Nanobody replacements against 5-carboxymethyl-2-hydroxymuconate isomerase

The target, from Gammaproteobacteria incertae sedis: MPHLIVEYASDALTAEQIESLLNVVHTAAAATALFDQSHIRVRAIPVEHYLVGGERKPFLHVRCHIHAGRTPEQKGLLSETVLVAVRDEGLPVAVVTVEVVDMDRSSYAKHSH

The starting nanobody, numbered sequentially along its chain: QVQLQESGGGLVQPGGSLRLSCTASESNSRIFVMGWYRQISGKERELVARIYLAKDYTDYSDSVKGRFTITRDNTKNTVYLQMNSLKRGDTAVYYCNAAVMISKGLQDIWGQGTQVTVSS

Structure prediction before any mutation:
Amino acid sequence: MPHLIVEYASDALTAEQIESLLNVVHTAAAATALFDQSHIRVRAIPVEHYLVGGERKPFLHVRCHIHAGRTPEQKGLLSETVLVAVRDEGLPVAVVTVEVVDMDRSSYAKHSH
Amino acid sequence: QVQLQESGGGLVQPGGSLRLSCTASESNSRIFVMGWYRQISGKERELVARIYLAKDYTDYSDSVKGRFTITRDNTKNTVYLQMNSLKRGDTAVYYCNAAVMISKGLQDIWGQGTQVTVSS
Repeated sequence: MPHLIVEYASDALTAEQIESLLNVVHTAAAATALFDQSHIRVRAIPVEHYLVGGERKPFLHVRCHIHAGRTPEQKGLLSETVLVAVRDEGLPVAVVTVEVVDMDRSSYAKHSH
Repeated sequence: QVQLQESGGGLVQPGGSLRLSCTASESNSRIFVMGWYRQISGKERELVARIYLAKDYTDYSDSVKGRFTITRDNTKNTVYLQMNSLKRGDTAVYYCNAAVMISKGLQDIWGQGTQVTVSS
């Protein structure tokens, strides 16, 4: 854990841009030094139907699900590092947002082979 | 290419102070964190202090916490290390470091190092 989920306007980005973005989000999360890099999970979900401010404006949103227990400063480091990294890709979107969501440690389950 | 310019090292007596500075050569570089490591003679390079540029989050080794302070000038790619209450055990070569985002990860960039000697 963490899980970093990118939701994006599907008609605004190419497959190549999304593949590059996955690496950017992974690298930004790793750069915070908050996580074991091998535990960082990144994925993208295309969104076909969306409004921003009541209009069809292309968007990109990153949801960072992490174990609860980080300080507000650490969570702010994560969200701002990811935001800067994604913004600097210069993607054709009107808005980029990032949020950090605490997950309950006691209810998280994992199996690895 | 990002290059780091360090200054501020030298000789100081125990209990004295020094201020190191480090400037990255390119303001449009994707630098995520800057800081200092040190190498005490005969030992491996170790973290001293670092600052994450997106949020000004700082991290210190236990051996310097409370004595050293890292800050940055947010209009320049420059960081400062204020070193107070220096001890003989702080004698080392201090290396500026920057972590720069490249296409497949982070690249560490190192300065040439500056000698800090604490001696009476």

Nothing here is tested at the bench; all structures and effects on binding are computed predictions.

1. What does R to L at position 30 do? In the binder's CDR1, R30 forms a salt bridge with target E89 and a hydrogen bond to the backbone of A85. The mutant is predicted to bind much more tightly and becomes the running best. L30 rests against target V84, A85 and D88, and binder F32 gains contact with T27. Nonpolar packing probably suits this helical patch better than exposed polar bonds.

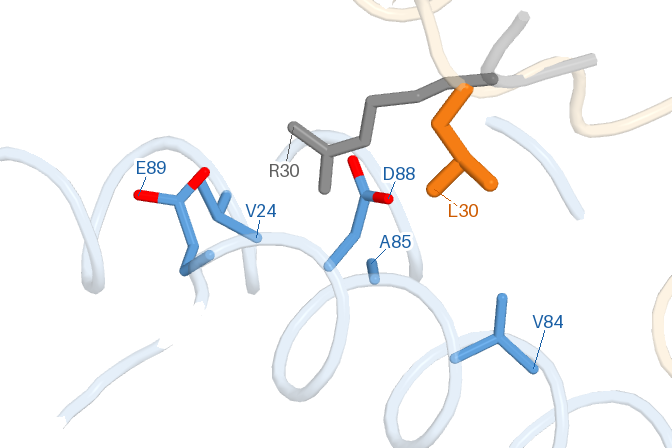
R to L at position 30 near target V84, A85, D88 and E89, with the old side chain gray, the new one orange and the target blue. Dashes in these pictures mark polar contacts in a single prediction; a bond that most other predictions lack is treated as absent in the text.

2. What about Y to H at position 52, K to R at 55 and G to L at 105? In CDR2, Y52 touches target T32 and L77 and hydrogen-bonds to T32's backbone, while K55 meets G76, L77 and E80. G105, in CDR3, grazes T27. This mutant ranks better, and all three replacements are kept. H52 retains the packing without the hydrogen bond, R55 leaves L77, and L30 leaves D88. Binder K104 gains a backbone hydrogen bond to T27 and a salt bridge with E89, and L106 reaches A30. A better-seated CDR3 may help, but no replacement can be credited alone.

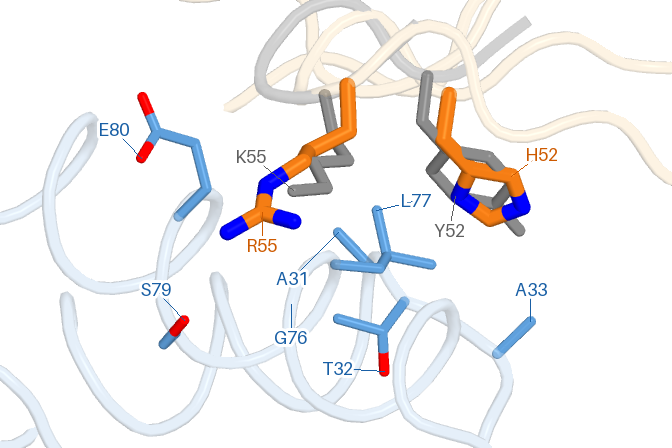
Y to H at 52 and K to R at 55, near target T32, G76, L77 and E80.

3. How does F to V at position 32 fare? Binder F32, in CDR1, spans two target helices, touching T27, A28, A31, T81 and A85. The replacement is predicted to be very harmful. No reliable binding position emerges, probably because valine is too short to fill the space among these small side chains.

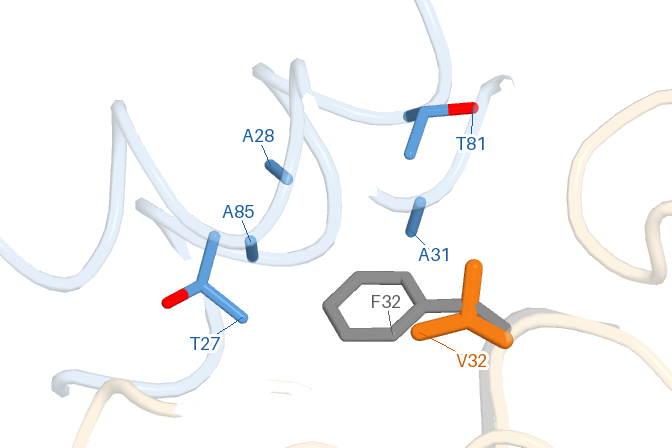
F to V at 32, overlaid on the earlier pose beside target T27, A28, A31, T81 and A85.

4. What follows from H to E at position 52, Y to R at 57 and L to S at 106? H52 contacts target T32 and L77, Y57 in CDR2 covers E73, Q74 and L77, and L106 in CDR3 covers T27, A30 and A31. Together they are predicted to destabilize the complex severely. The binder has no convincing placement, perhaps because several packing groups become charged or small at once.

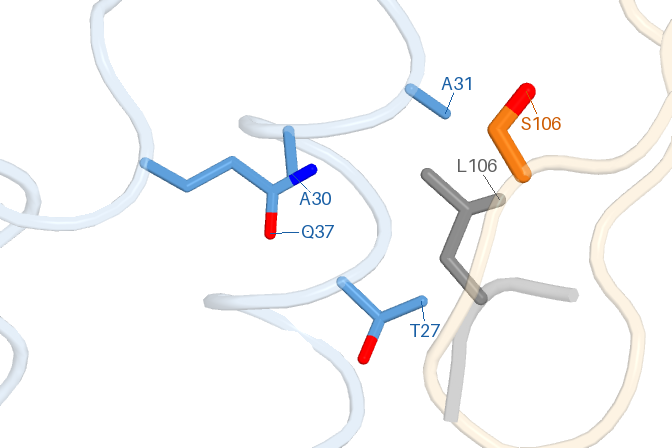
L to S at 106, near target T27, A30 and A31.

5. And L to Q at position 106 alone? The leucine lies against target T27, A30 and A31. The mutant ranks far worse. Q106 keeps only A31, and binder F32 loses A85. A polar amide appears to be a poor substitute for leucine on this methyl-rich surface.

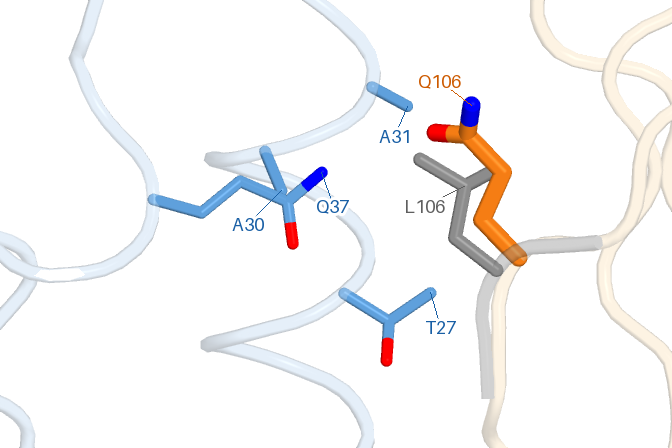
L to Q at 106, near target T27, A30 and A31.

6. What happens with R to L at position 50, H to Y at 52 and Y to N at 57? R50, in CDR2, brushes the target's loop residue A33, while H52 and Y57 share L77 among their contacts. Predicted binding is greatly impaired. The binder sits differently, with L50 on target E73, Y52 on G76 and E80, and N57 without a lasting partner. Since earlier designs accommodate Y52, the other replacements are likelier causes.

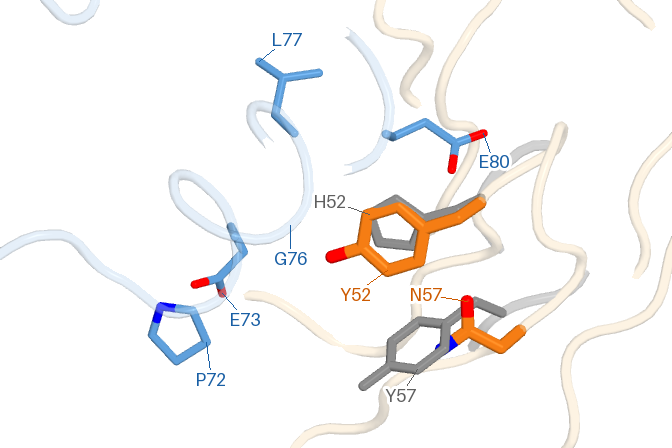
H to Y at 52 and Y to N at 57 near target E73, G76, L77 and E80, with the earlier binder overlaid on the mutant's pose.

7. How does CDR3 respond to K to H at position 104, L to R at 105 and Q to H at 107? K104 bonds to target T27 and E89, L105 skims T27, and Q107 has no consistent contact. The set is predicted to be about neutral and is not kept. H104 holds the backbone bond to T27, trades the E89 salt bridge for a hydrogen bond, and adds packing on S20 and V24. R105 and H107 engage no more than their predecessors. Gains and losses may cancel.

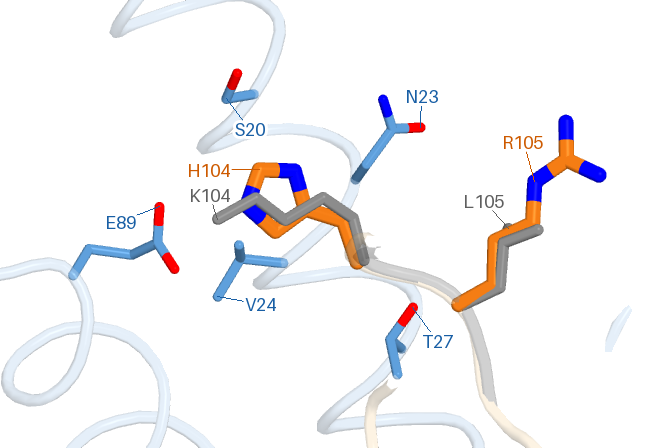
K to H at 104 and L to R at 105, near target S20, V24, T27 and E89.

8. What is the effect of H to F at position 52? Binder H52 sits against target T32 and L77. Much weaker binding is predicted. The mutant finds no dependable pose. Both histidine and the original tyrosine carry a polar group that phenylalanine lacks, which may matter more here than size.

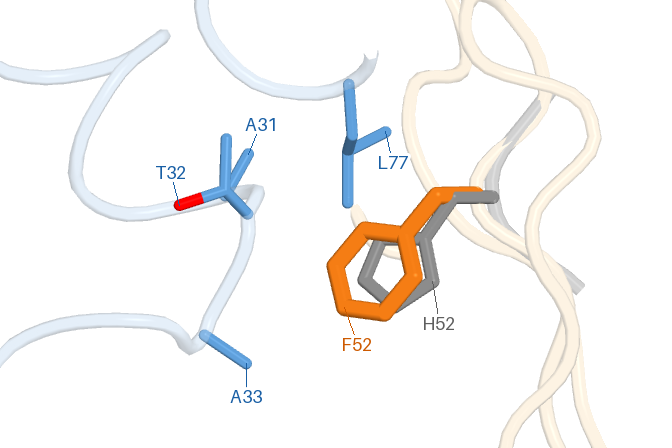
H to F at 52, overlaid on the earlier pose beside target T32 and L77.

9. What comes of V to I at position 33, Y to F at 57 and L to N at 105? V33, in CDR1, and L105 lightly touch target A31 and T27 respectively, while Y57 covers E73, Q74 and L77. The mutant ranks far worse. The new residues keep those contacts, though binder L106 loses T27. The contacts do little to explain so large a drop.

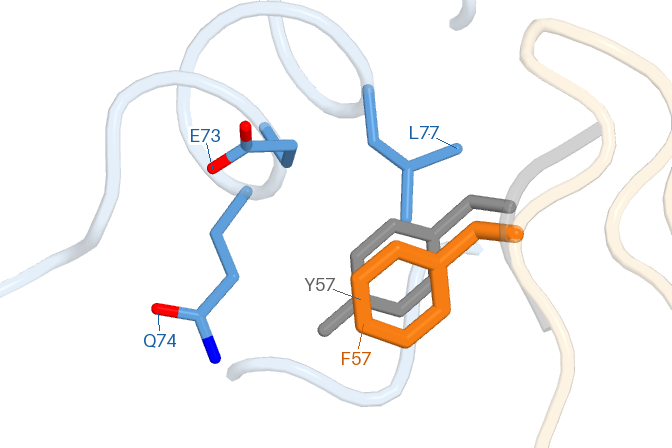
Y to F at 57, near target E73, Q74 and L77.

10. What if H to F at position 52 comes with K to H at 104 and L to P at 105? H52 meets target T32 and L77, K104 bonds to T27 and E89, and L105 grazes T27. The combination is predicted to impair binding. F52 keeps its site and adds A33, so phenylalanine can fit. H104 retains T27 and touches N23 but misses E89, and P105 makes no lasting contact. Binder F32 loses T27 and L106 loses A30. Proline may distort CDR3, although phenylalanine is already suspect.

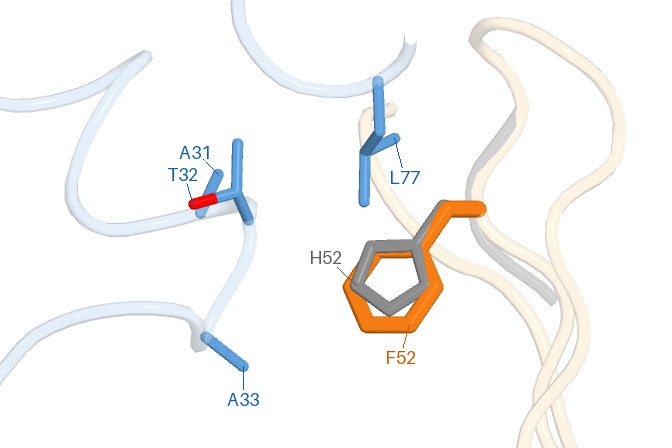
H to F at 52, near target T32, A33 and L77.

11. How does R to L at position 55 turn out? Binder R55 lies along target G76 and E80. The replacement is predicted to be very harmful. No trustworthy pose remains. A long, positive side chain, like arginine or the original lysine, probably suits the acidic E80 better.

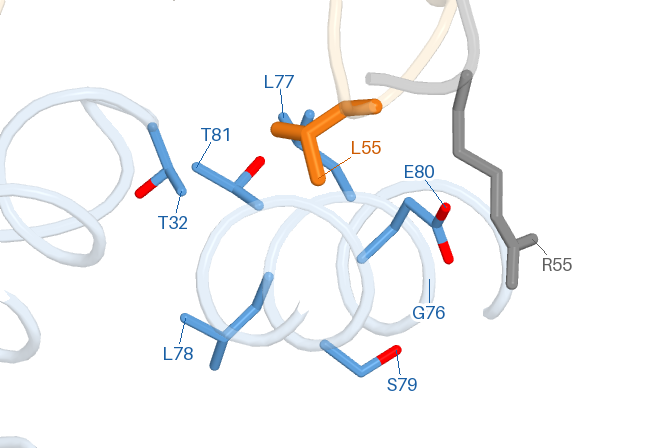
R to L at 55, overlaid on the earlier pose beside target G76, L77 and E80.

12. What does Y to R at position 57 do by itself? The tyrosine covers target E73, Q74 and L77. The mutant ranks far worse. Its placement is uncertain, suggesting that a possible charge pair with E73 cannot make up for the ring's broad packing.

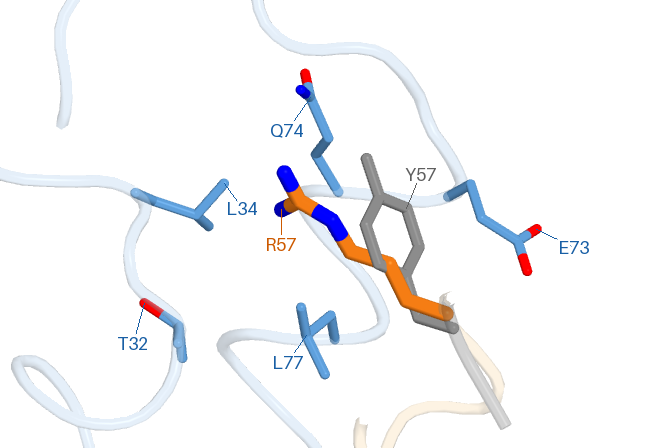
Y to R at 57, overlaid on the earlier pose beside target E73, Q74 and L77.

13. What about L to K at position 53, K to H at 104 and Q to H at 107? L53, in CDR2, and Q107 have no regular target partner, while K104 bonds to T27 and E89. The mutant is predicted to bind more tightly and becomes the running best. H104 packs on target S20 and V24 and hydrogen-bonds to T27 and E89, while binder A54 gains L77. K53 and H107 stay clear of the target. Mutant 7 has the same histidines without a gain, so adding K53 or retaining L105 may make the difference.

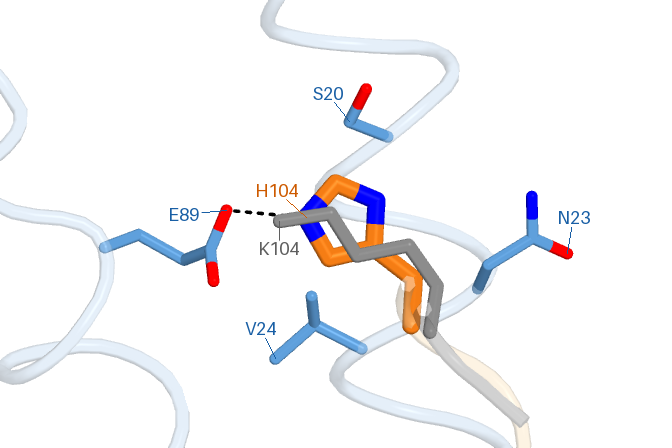
K to H at 104, near target S20, V24 and E89.

14. How does A to P at position 54 fare? Binder A54, in CDR2, nestles against target L77, E80 and T81. Proline is predicted to destabilize the complex. It keeps E80 and T81 but loses L77, possibly because its ring constrains the loop.

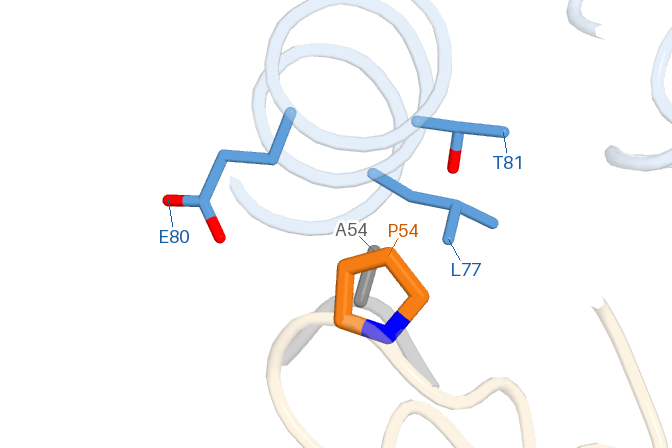
A to P at 54, near target L77, E80 and T81.

15. What results from F to V at position 32, R to K at 50 and Y to F at 57? F32 bridges the target's helices, R50 brushes A33, and Y57 covers E73, Q74 and L77. The mutant ranks far worse. The binder shifts, putting V32 on target E80 and V84, F57 on T27 and A31, and K50 in a salt bridge with D88. Losing F32 could be enough, given mutant 3.

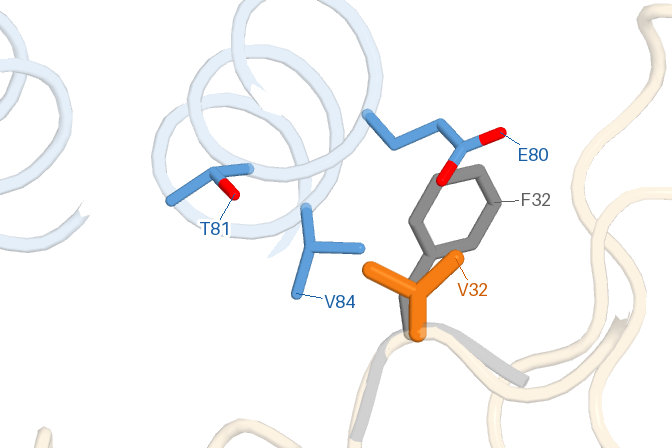
F to V at 32 near target E80, T81 and V84, with the earlier binder overlaid on the mutant's pose.

16. What does S to N at position 103 do? Binder S103, in CDR3, makes no sustained contact with the target. The replacement is predicted to be harmless but no help, and is not kept. N103 also stays out of contact, which probably explains the indifference.

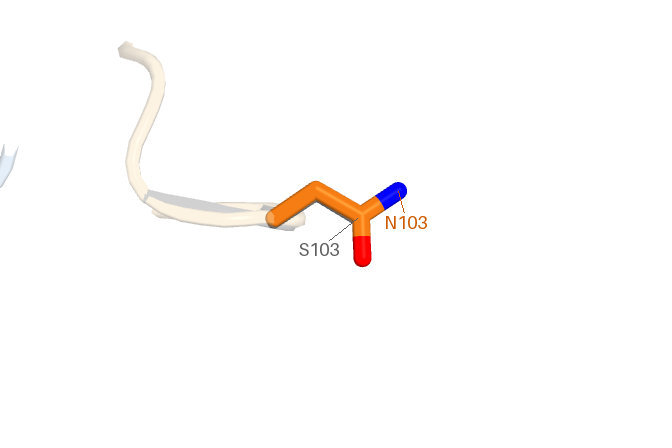
S to N at 103, with no target residue close enough to draw.

Mutant 13 is the overall best. It ranks far better than the start, has a confidently predicted interface, and carries L30, H52, K53, R55, H104, L105 and H107.

Its sequence: QVQLQESGGGLVQPGGSLRLSCTASESNSLIFVMGWYRQISGKERELVARIHKARDYTDYSDSVKGRFTITRDNTKNTVYLQMNSLKRGDTAVYYCNAAVMISHLLHDIWGQGTQVTVSS

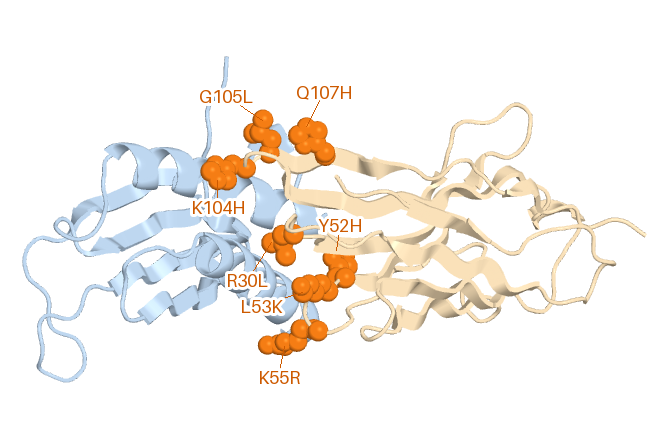
The final complex, with the target pale blue, the binder pale orange and side chains that differ from the start as orange spheres.

On this target, the predictions favor nonpolar packing across two helices: a large aromatic at binder position 32 between them, leucine at 30 on target V84 and A85, and leucine at 106 on T27, A30 and A31. Binder M101 also touches V24 and T27 but is never varied.

In CDR2, they favor a ring with a polar group at 52, alanine at 54 and tyrosine at 57, all around target L77, plus a positive side chain at 55, where arginine forms a salt bridge with E80 in the final model. Either lysine or histidine at 104 can link target T27 and E89.

The replacements predicted to be harmful on their own, and so best avoided, are valine at 32, phenylalanine at 52, proline at 54, leucine at 55, arginine at 57 and glutamine at 106.